# Design review: a nanobody against a Xenorhabdus toxin

Target, a Xenorhabdus toxin or possibly one domain of it: MTRLLTKLKVKVLIFILMTFSHFSHSISDKIELIDLIGLKLSQSNGVGTIEACRKWNLNTDDIYKIFKISNKYEYNPHREFDYAPCDMEGKVSLNGEIWNFYINGGGITILKKNNDTIYLGCNSKECDPFFLFPFDDTNL

Starting nanobody (VHH): EVQLVESGGGLVQPGRSLTLSCAASGFTARRSAMGWYRQAPGKQRELVAAIFGRITIYADSVKGRFTISRDNAKNSIYLQMNSLRPEDTALYYCAADPPGSTGTYWGQGTQVTVSS

Backbone model:
Amino acid sequence: MTRLLTKLKVKVLIFILMTFSHFSHSISDKIELIDLIGLKLSQSNGVGTIEACRKWNLNTDDIYKIFKISNKYEYNPHREFDYAPCDMEGKVSLNGEIWNFYINGGGITILKKNNDTIYLGCNSKECDPFFLFPFDDTNL
Amino acid sequence: EVQLVESGGGLVQPGRSLTLSCAASGFTARRSAMGWYRQAPGKQRELVAAIFGRITIYADSVKGRFTISRDNAKNSIYLQMNSLRPEDTALYYCAADPPGSTGTYWGQGTQVTVSS
Repeated sequence: MTRLLTKLKVKVLIFILMTFSHFSHSISDKIELIDLIGLKLSQSNGVGTIEACRKWNLNTDDIYKIFKISNKYEYNPHREFDYAPCDMEGKVSLNGEIWNFYINGGGITILKKNNDTIYLGCNSKECDPFFLFPFDDTNL
Repeated sequence: EVQLVESGGGLVQPGRSLTLSCAASGFTARRSAMGWYRQAPGKQRELVAAIFGRITIYADSVKGRFTISRDNAKNSIYLQMNSLRPEDTALYYCAADPPGSTGTYWGQGTQVTVSS
């Protein structure tokens, strides 16, 4: 009886420590949209390209979702994503620091602050509503 | 070399259907803005439909009757033309803006004639 109660107390203590560590991981990232500057085109003409890019639209909730579900890269992942001739530009606060963001219609997001750069890429099925090129349309 | 080859034009009666095809080579259609233009004699060339990624665009005069689509495996776009009218009579051109291009590429065109 006493040895079993001691084992239960140790297991409960370990569980509590694990849960506290888990809570501290998620609280440190604060994301606040400061300014949505809007659509930037890298082409001025073409076969309906301007109209297609203008139909590509992101609201505030979409932008927060993109930041949340995108993977971080140590390099510009331009070979792993399709490029679109349109970006959504704006400013975001990350943990109190202001960054410029450039969300490409093909799934790459670039965040810039002075000499610092963060590369994000959205390459899962959950990304499909937010970008011009669906994740799963390249197979055959 | 970039090439666009149209097919599927012809003479049809009003109310009938045609499917136009455009096979692309020298670039990836999936990554390009592509579309169909038409030109009737004495008129300016006009956009009929365009496709880029998952976005489609239609001229008001063809909405609900025409459907643009892309087959990535065949590197081709199509124009399904339903409920054809005499005013749809024109030379139909496939056009593309491949990634990084400075201009629009055009096919030679395929004639569509809608007449009794």

Numbering is sequential along each chain. The site combined a largely helical target segment, V47 to K55, with loops carrying D82, P85 and L132 to P134. Initially, binder A33, Y37, A50 and D97 surrounded target V47, while F52, I55 and I57 in CDR2 covered target A52 and its neighbours. Binder R54 hydrogen-bonded to the target backbone at D128 and L132, and R30 and R31 in CDR1 formed salt bridges with target D82.

All structures and shifts in binding described here were computed, and none was measured. Each variant was built on, and compared with, the best design so far, called the template.

## 1. Positions 53, 54, 95 and 97

Changing G to D at position 53, R to H at 54, A to Y at 95 and D to G at 97 gave a large predicted loss. The variant could not be placed reliably on the target. Binder G53 had grazed target L132 and F133, and binder A95 had grazed target V47, so larger residues may have crowded these spots. The hydrogen bonds of binder R54 and D97 were also at risk, leaving the cause unresolved.

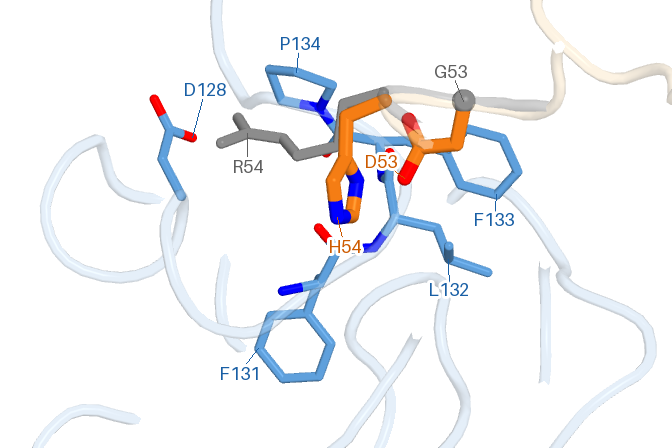
R to H at 54 and G to D at 53, laid onto the template's pose near target D128, L132 and F133, with old side chains gray, new ones orange and target residues blue. Only one of the repeated predictions is pictured each time, with dashes for its possible hydrogen bonds; some don't hold up in repeat predictions, and the text doesn't count them.

## 2. Position 30

With R to N at position 30, the nanobody was a poorer predicted binder. R30 had formed salt bridges with target D82 and D137, and the variant had no dependable binding geometry. Short, neutral asparagine probably lacked the reach and charge for this acidic patch.

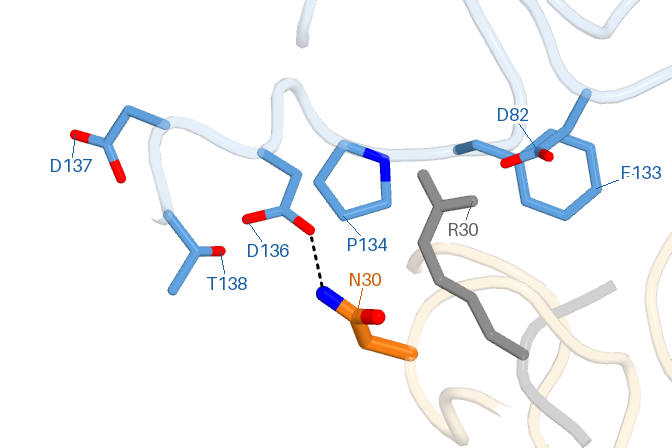
R to N at 30, with target D82, D136 and D137.

## 3. Positions 33, 52, 57 and 97

A variant combining A to Y at position 33, F to W at 52, I to K at 57 and D to F at 97 scored far below the template. Binder A33 and D97 had rested against target V47, and binder F52 and I57 against target A52. No trustworthy complex emerged. Added bulk against the helix was a plausible cause, though no change was isolated.

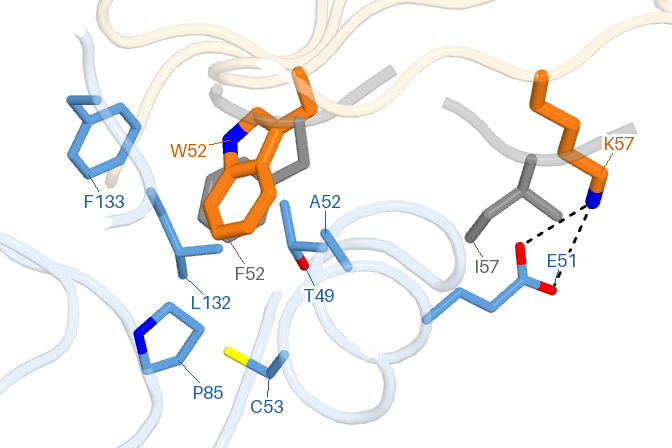
F to W at 52 and I to K at 57, with target E51, A52, P85 and F133.

## 4. Position 97

D to E at position 97 left predicted binding about the same, and the template was kept. Aspartate had hydrogen-bonded to the backbone of target V47. The longer glutamate retained that bond and also reached target G48 and T49. The extra bonds may only have offset the cost of ordering a more flexible side chain.

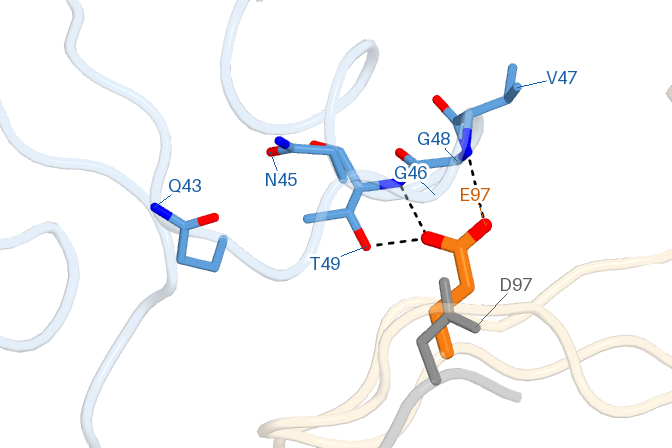
D to E at 97, with target G46 through T49.

## 5. Positions 52, 57, 97 and 104

Together, F to L at position 52, I to V at 57, D to E at 97 and T to I at 104 were computed to be favorable, and this variant became the template. In CDR2, L52 kept phenylalanine's contacts with target A52, P85 and F133, while V57 held target E51 and A52 but released G48 and K55. In CDR3, E97 bonded to the backbone of target G46, and I104 pressed against target G46 and V47, which threonine had only brushed. Smaller CDR2 side chains may have fitted the helix better, but no single change could be credited.

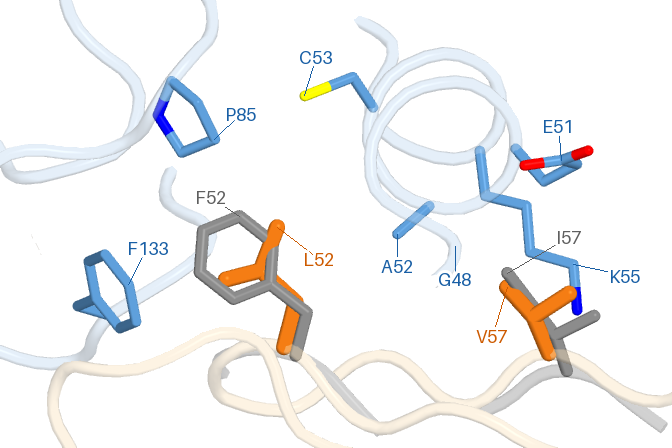
F to L at 52 and I to V at 57, with target E51, A52, P85 and F133.

## 6. Position 33

A to T at position 33 brought a predicted gain and was carried forward. Alanine had made only glancing contact with target V47 and T49. Threonine sat against target G48 and T49 and hydrogen-bonded to T49, suggesting that its methyl and hydroxyl suited this partly polar spot.

The surrounding contacts shifted too. Binder L47 and A50 met target G48, and binder L52 reached target L132, while binder A50, A95 and I104 lost their packing against target V47.

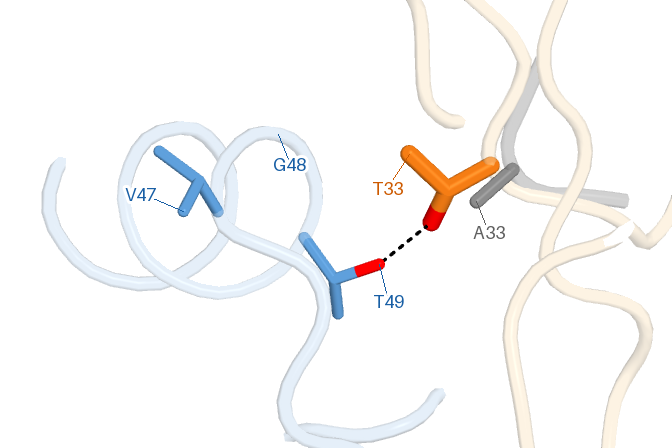
A to T at 33, with target V47, G48 and T49.

## 7. Position 33

After T to N at position 33, the nanobody was expected to be a much weaker binder. Asparagine still hydrogen-bonded to target T49 but lost threonine's close fit against target G48 and T49. Binder L47 and A50 also left target G48, and binder A50 and I104 returned to target V47. The hydrogen bond alone was apparently insufficient, and threonine's compact, branched shape probably mattered.

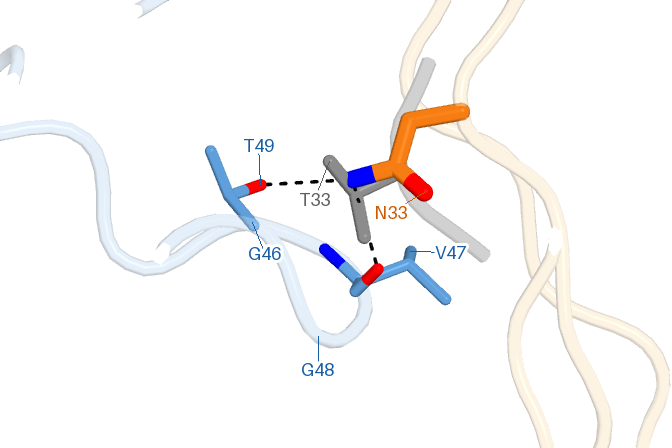
T to N at 33, with target G46 through T49.

## 8. Position 56

T to E at position 56 scored level with the template and was not adopted. Both residues bonded to target K55 through their own backbone, which likely explained why the side chain mattered little.

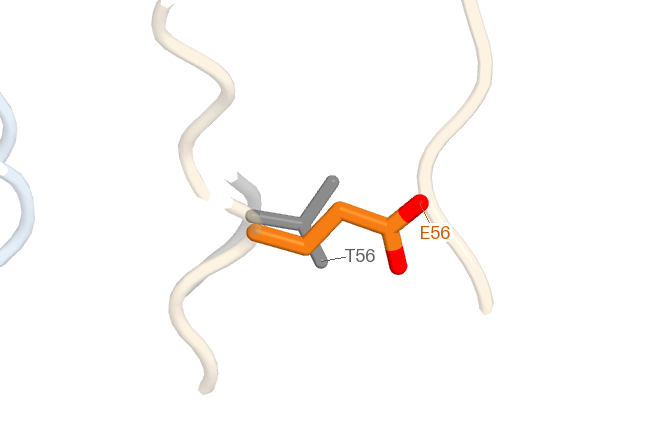
T to E at 56, with no target residue close enough to draw.

## 9. Position 104

I to T at position 104, a return to the starting residue, made a better predicted binder and the next template. Isoleucine had lain against target G46, which threonine scarcely reached. Binder E97 now packed there, giving up its packing against target S44 and its bond to the backbone of target N45. Threonine may have left E97 more room, and the isoleucine may have been only a passenger in variant 5.

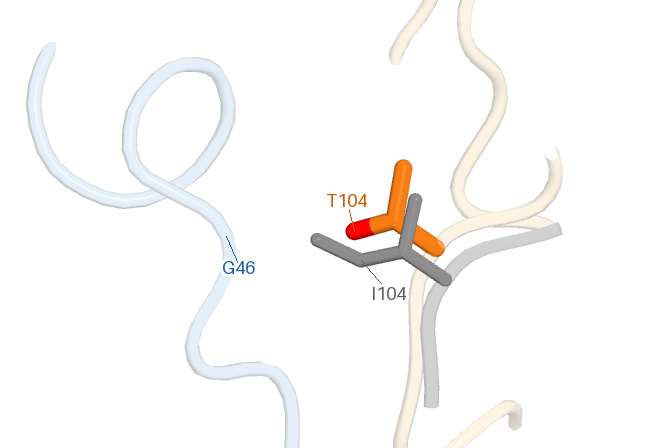
I to T at 104, with target G46.

## 10. Position 101

S to Q at position 101 was computed to be unfavorable. This CDR3 serine had lightly touched target S44, and glutamine found no lasting partner. So small a difference in contacts did not explain the result.

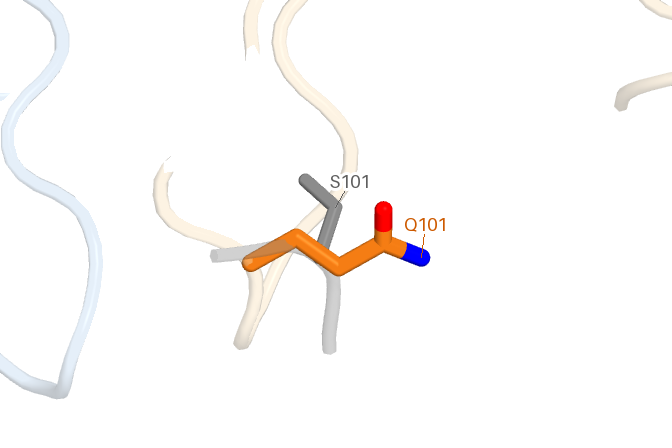
S to Q at 101, with no target residue near enough to show.

## 11. Position 102

T to P at position 102 produced no clear predicted gain or loss, so threonine stayed. It had only skimmed target Q43, and proline made no persistent contact, consistent with a position at the edge of the interface.

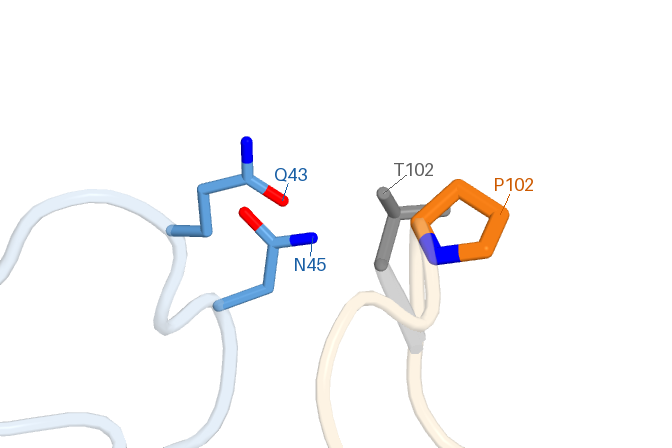
T to P at 102, with target Q43 and N45.

## 12. Positions 30, 31, 50 and 97

Combining R to H at position 30, R to T at 31, A to F at 50 and E to A at 97 made a far poorer predicted binder. The salt bridges to target D82 disappeared, as did the hydrogen bonds from binder E97 to target S44, G46 and T49. Binder F50 covered target V47 and G48, while framework L47 lost those contacts and framework Y37 lost its bond to target G48. New contacts from binder Y37 and T104 to target V47 evidently did not compensate. Lost polar pairing and crowding at position 50 could both have contributed.

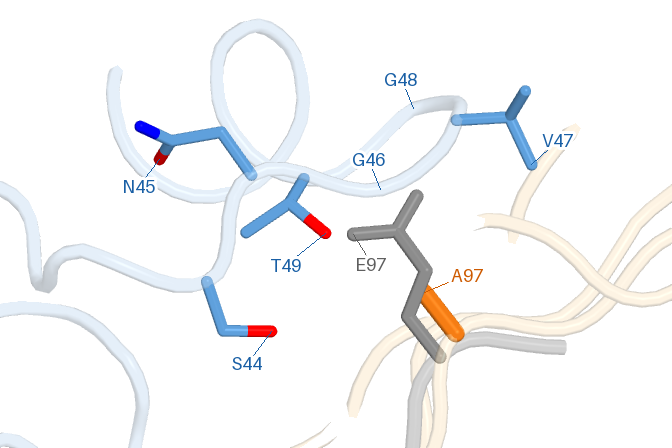
E to A at 97, with target S44 through T49.

## 13. Positions 30, 33, 52 and 54

R to Y at position 30, T to D at 33, L to I at 52 and R to K at 54 were jointly computed to be strongly unfavorable. No reliable placement was found. The changes threatened the salt bridge to target D82, the fit against target G48 and T49, the hydrophobic contact around target P85, and the bonds to the target backbone at D128 and F131. Any of these could have been responsible.

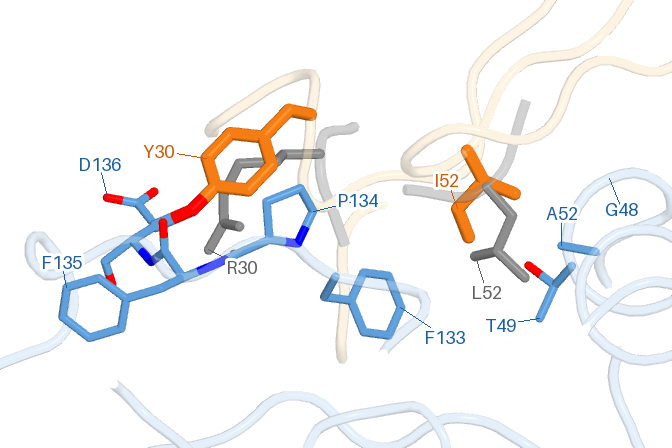
L to I at 52 and R to Y at 30, with target A52, F133, P134 and D136.

## 14. Position 31

With R to H at position 31, predicted binding was essentially unchanged, and arginine remained. Histidine still lay against target D82, with a hydrogen bond replacing the salt bridge. A polar partner seemed sufficient here, even without a full positive charge.

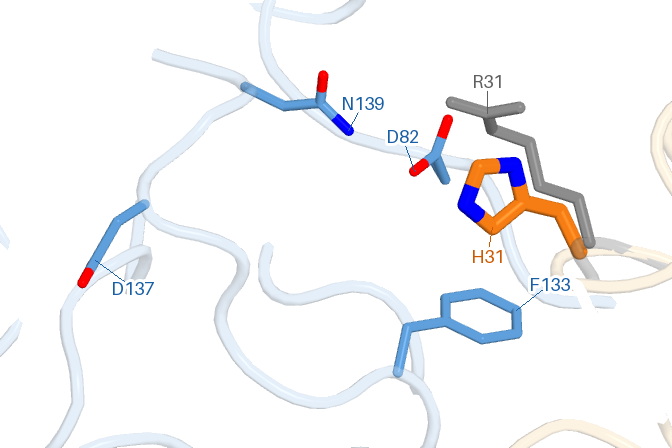
R to H at 31, with target D82, F133, D137 and N139.

## 15. Positions 31, 55, 101 and 102

Changing R to I at position 31, I to G at 55, S to D at 101 and T to D at 102 led to a large predicted loss. The variant's position on the target was uncertain. Isoleucine could not hydrogen-bond to target D82, and glycine removed the side chain that had rested on target A52, K55, W56 and L132. Binder S101 and T102 had made only faint contacts, but position 101 had already proved sensitive, so the CDR3 changes may also have contributed.

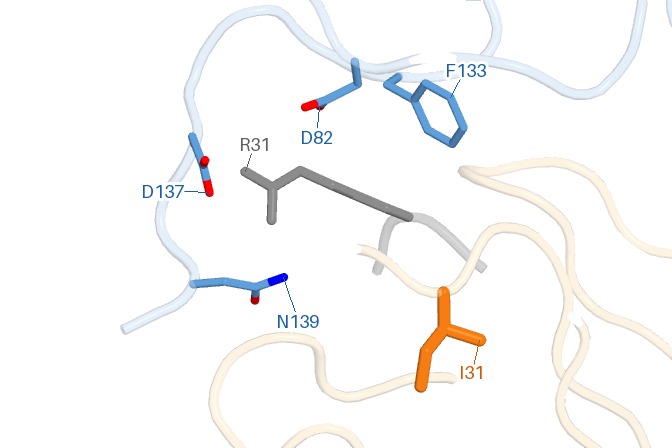
R to I at 31, laid onto the template's pose near target D82, F133, D137 and N139.

## The resulting design

Variant 9 was the best overall: EVQLVESGGGLVQPGRSLTLSCAASGFTARRSTMGWYRQAPGKQRELVAAILGRITVYADSVKGRFTISRDNAKNSIYLQMNSLRPEDTALYYCAAEPPGSTGTYWGQGTQVTVSS

It carried A to T at position 33, F to L at 52, I to V at 57 and D to E at 97. It was expected to be a much stronger binder than the starting nanobody, and its interface was modelled with confidence.

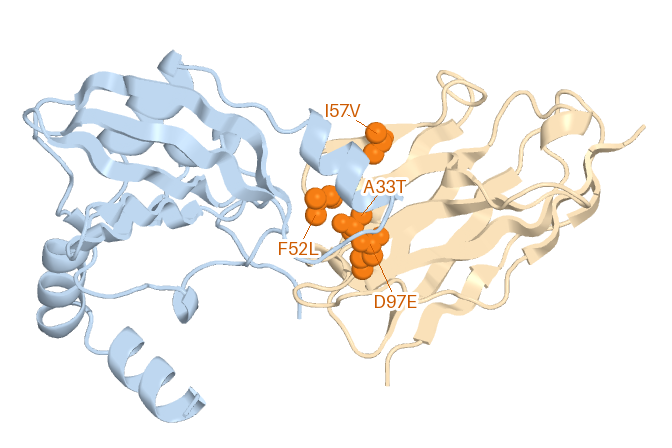
The whole final complex, with the target pale blue, the binder pale orange and side chains that differ from the start as orange spheres.

## What this target wants from a binder

The predictions favored compact side chains against the target helix. The clearest case was binder T33, which both packed and hydrogen-bonded at target T49, with framework Y37 and L47 and a small A50 around target G48. Aliphatic binder residues L52, I55 and V57 covered the surface around target A52, although their separate contributions were not tested.

Around this core, the favored design used polar contacts: binder R30 and a hydrogen-bond donor at 31 facing target D82, binder R54 bonding to the target backbone, and an acidic residue at binder position 97 near target G46.

The predictions argued against N at binder positions 30 or 33, Q at 101 and I at 104. Less certainly, because the changes came in groups, they also disfavored added aromatic bulk around target V47 and G48, and removing the side chain at binder position 55 or the carboxylate at 97.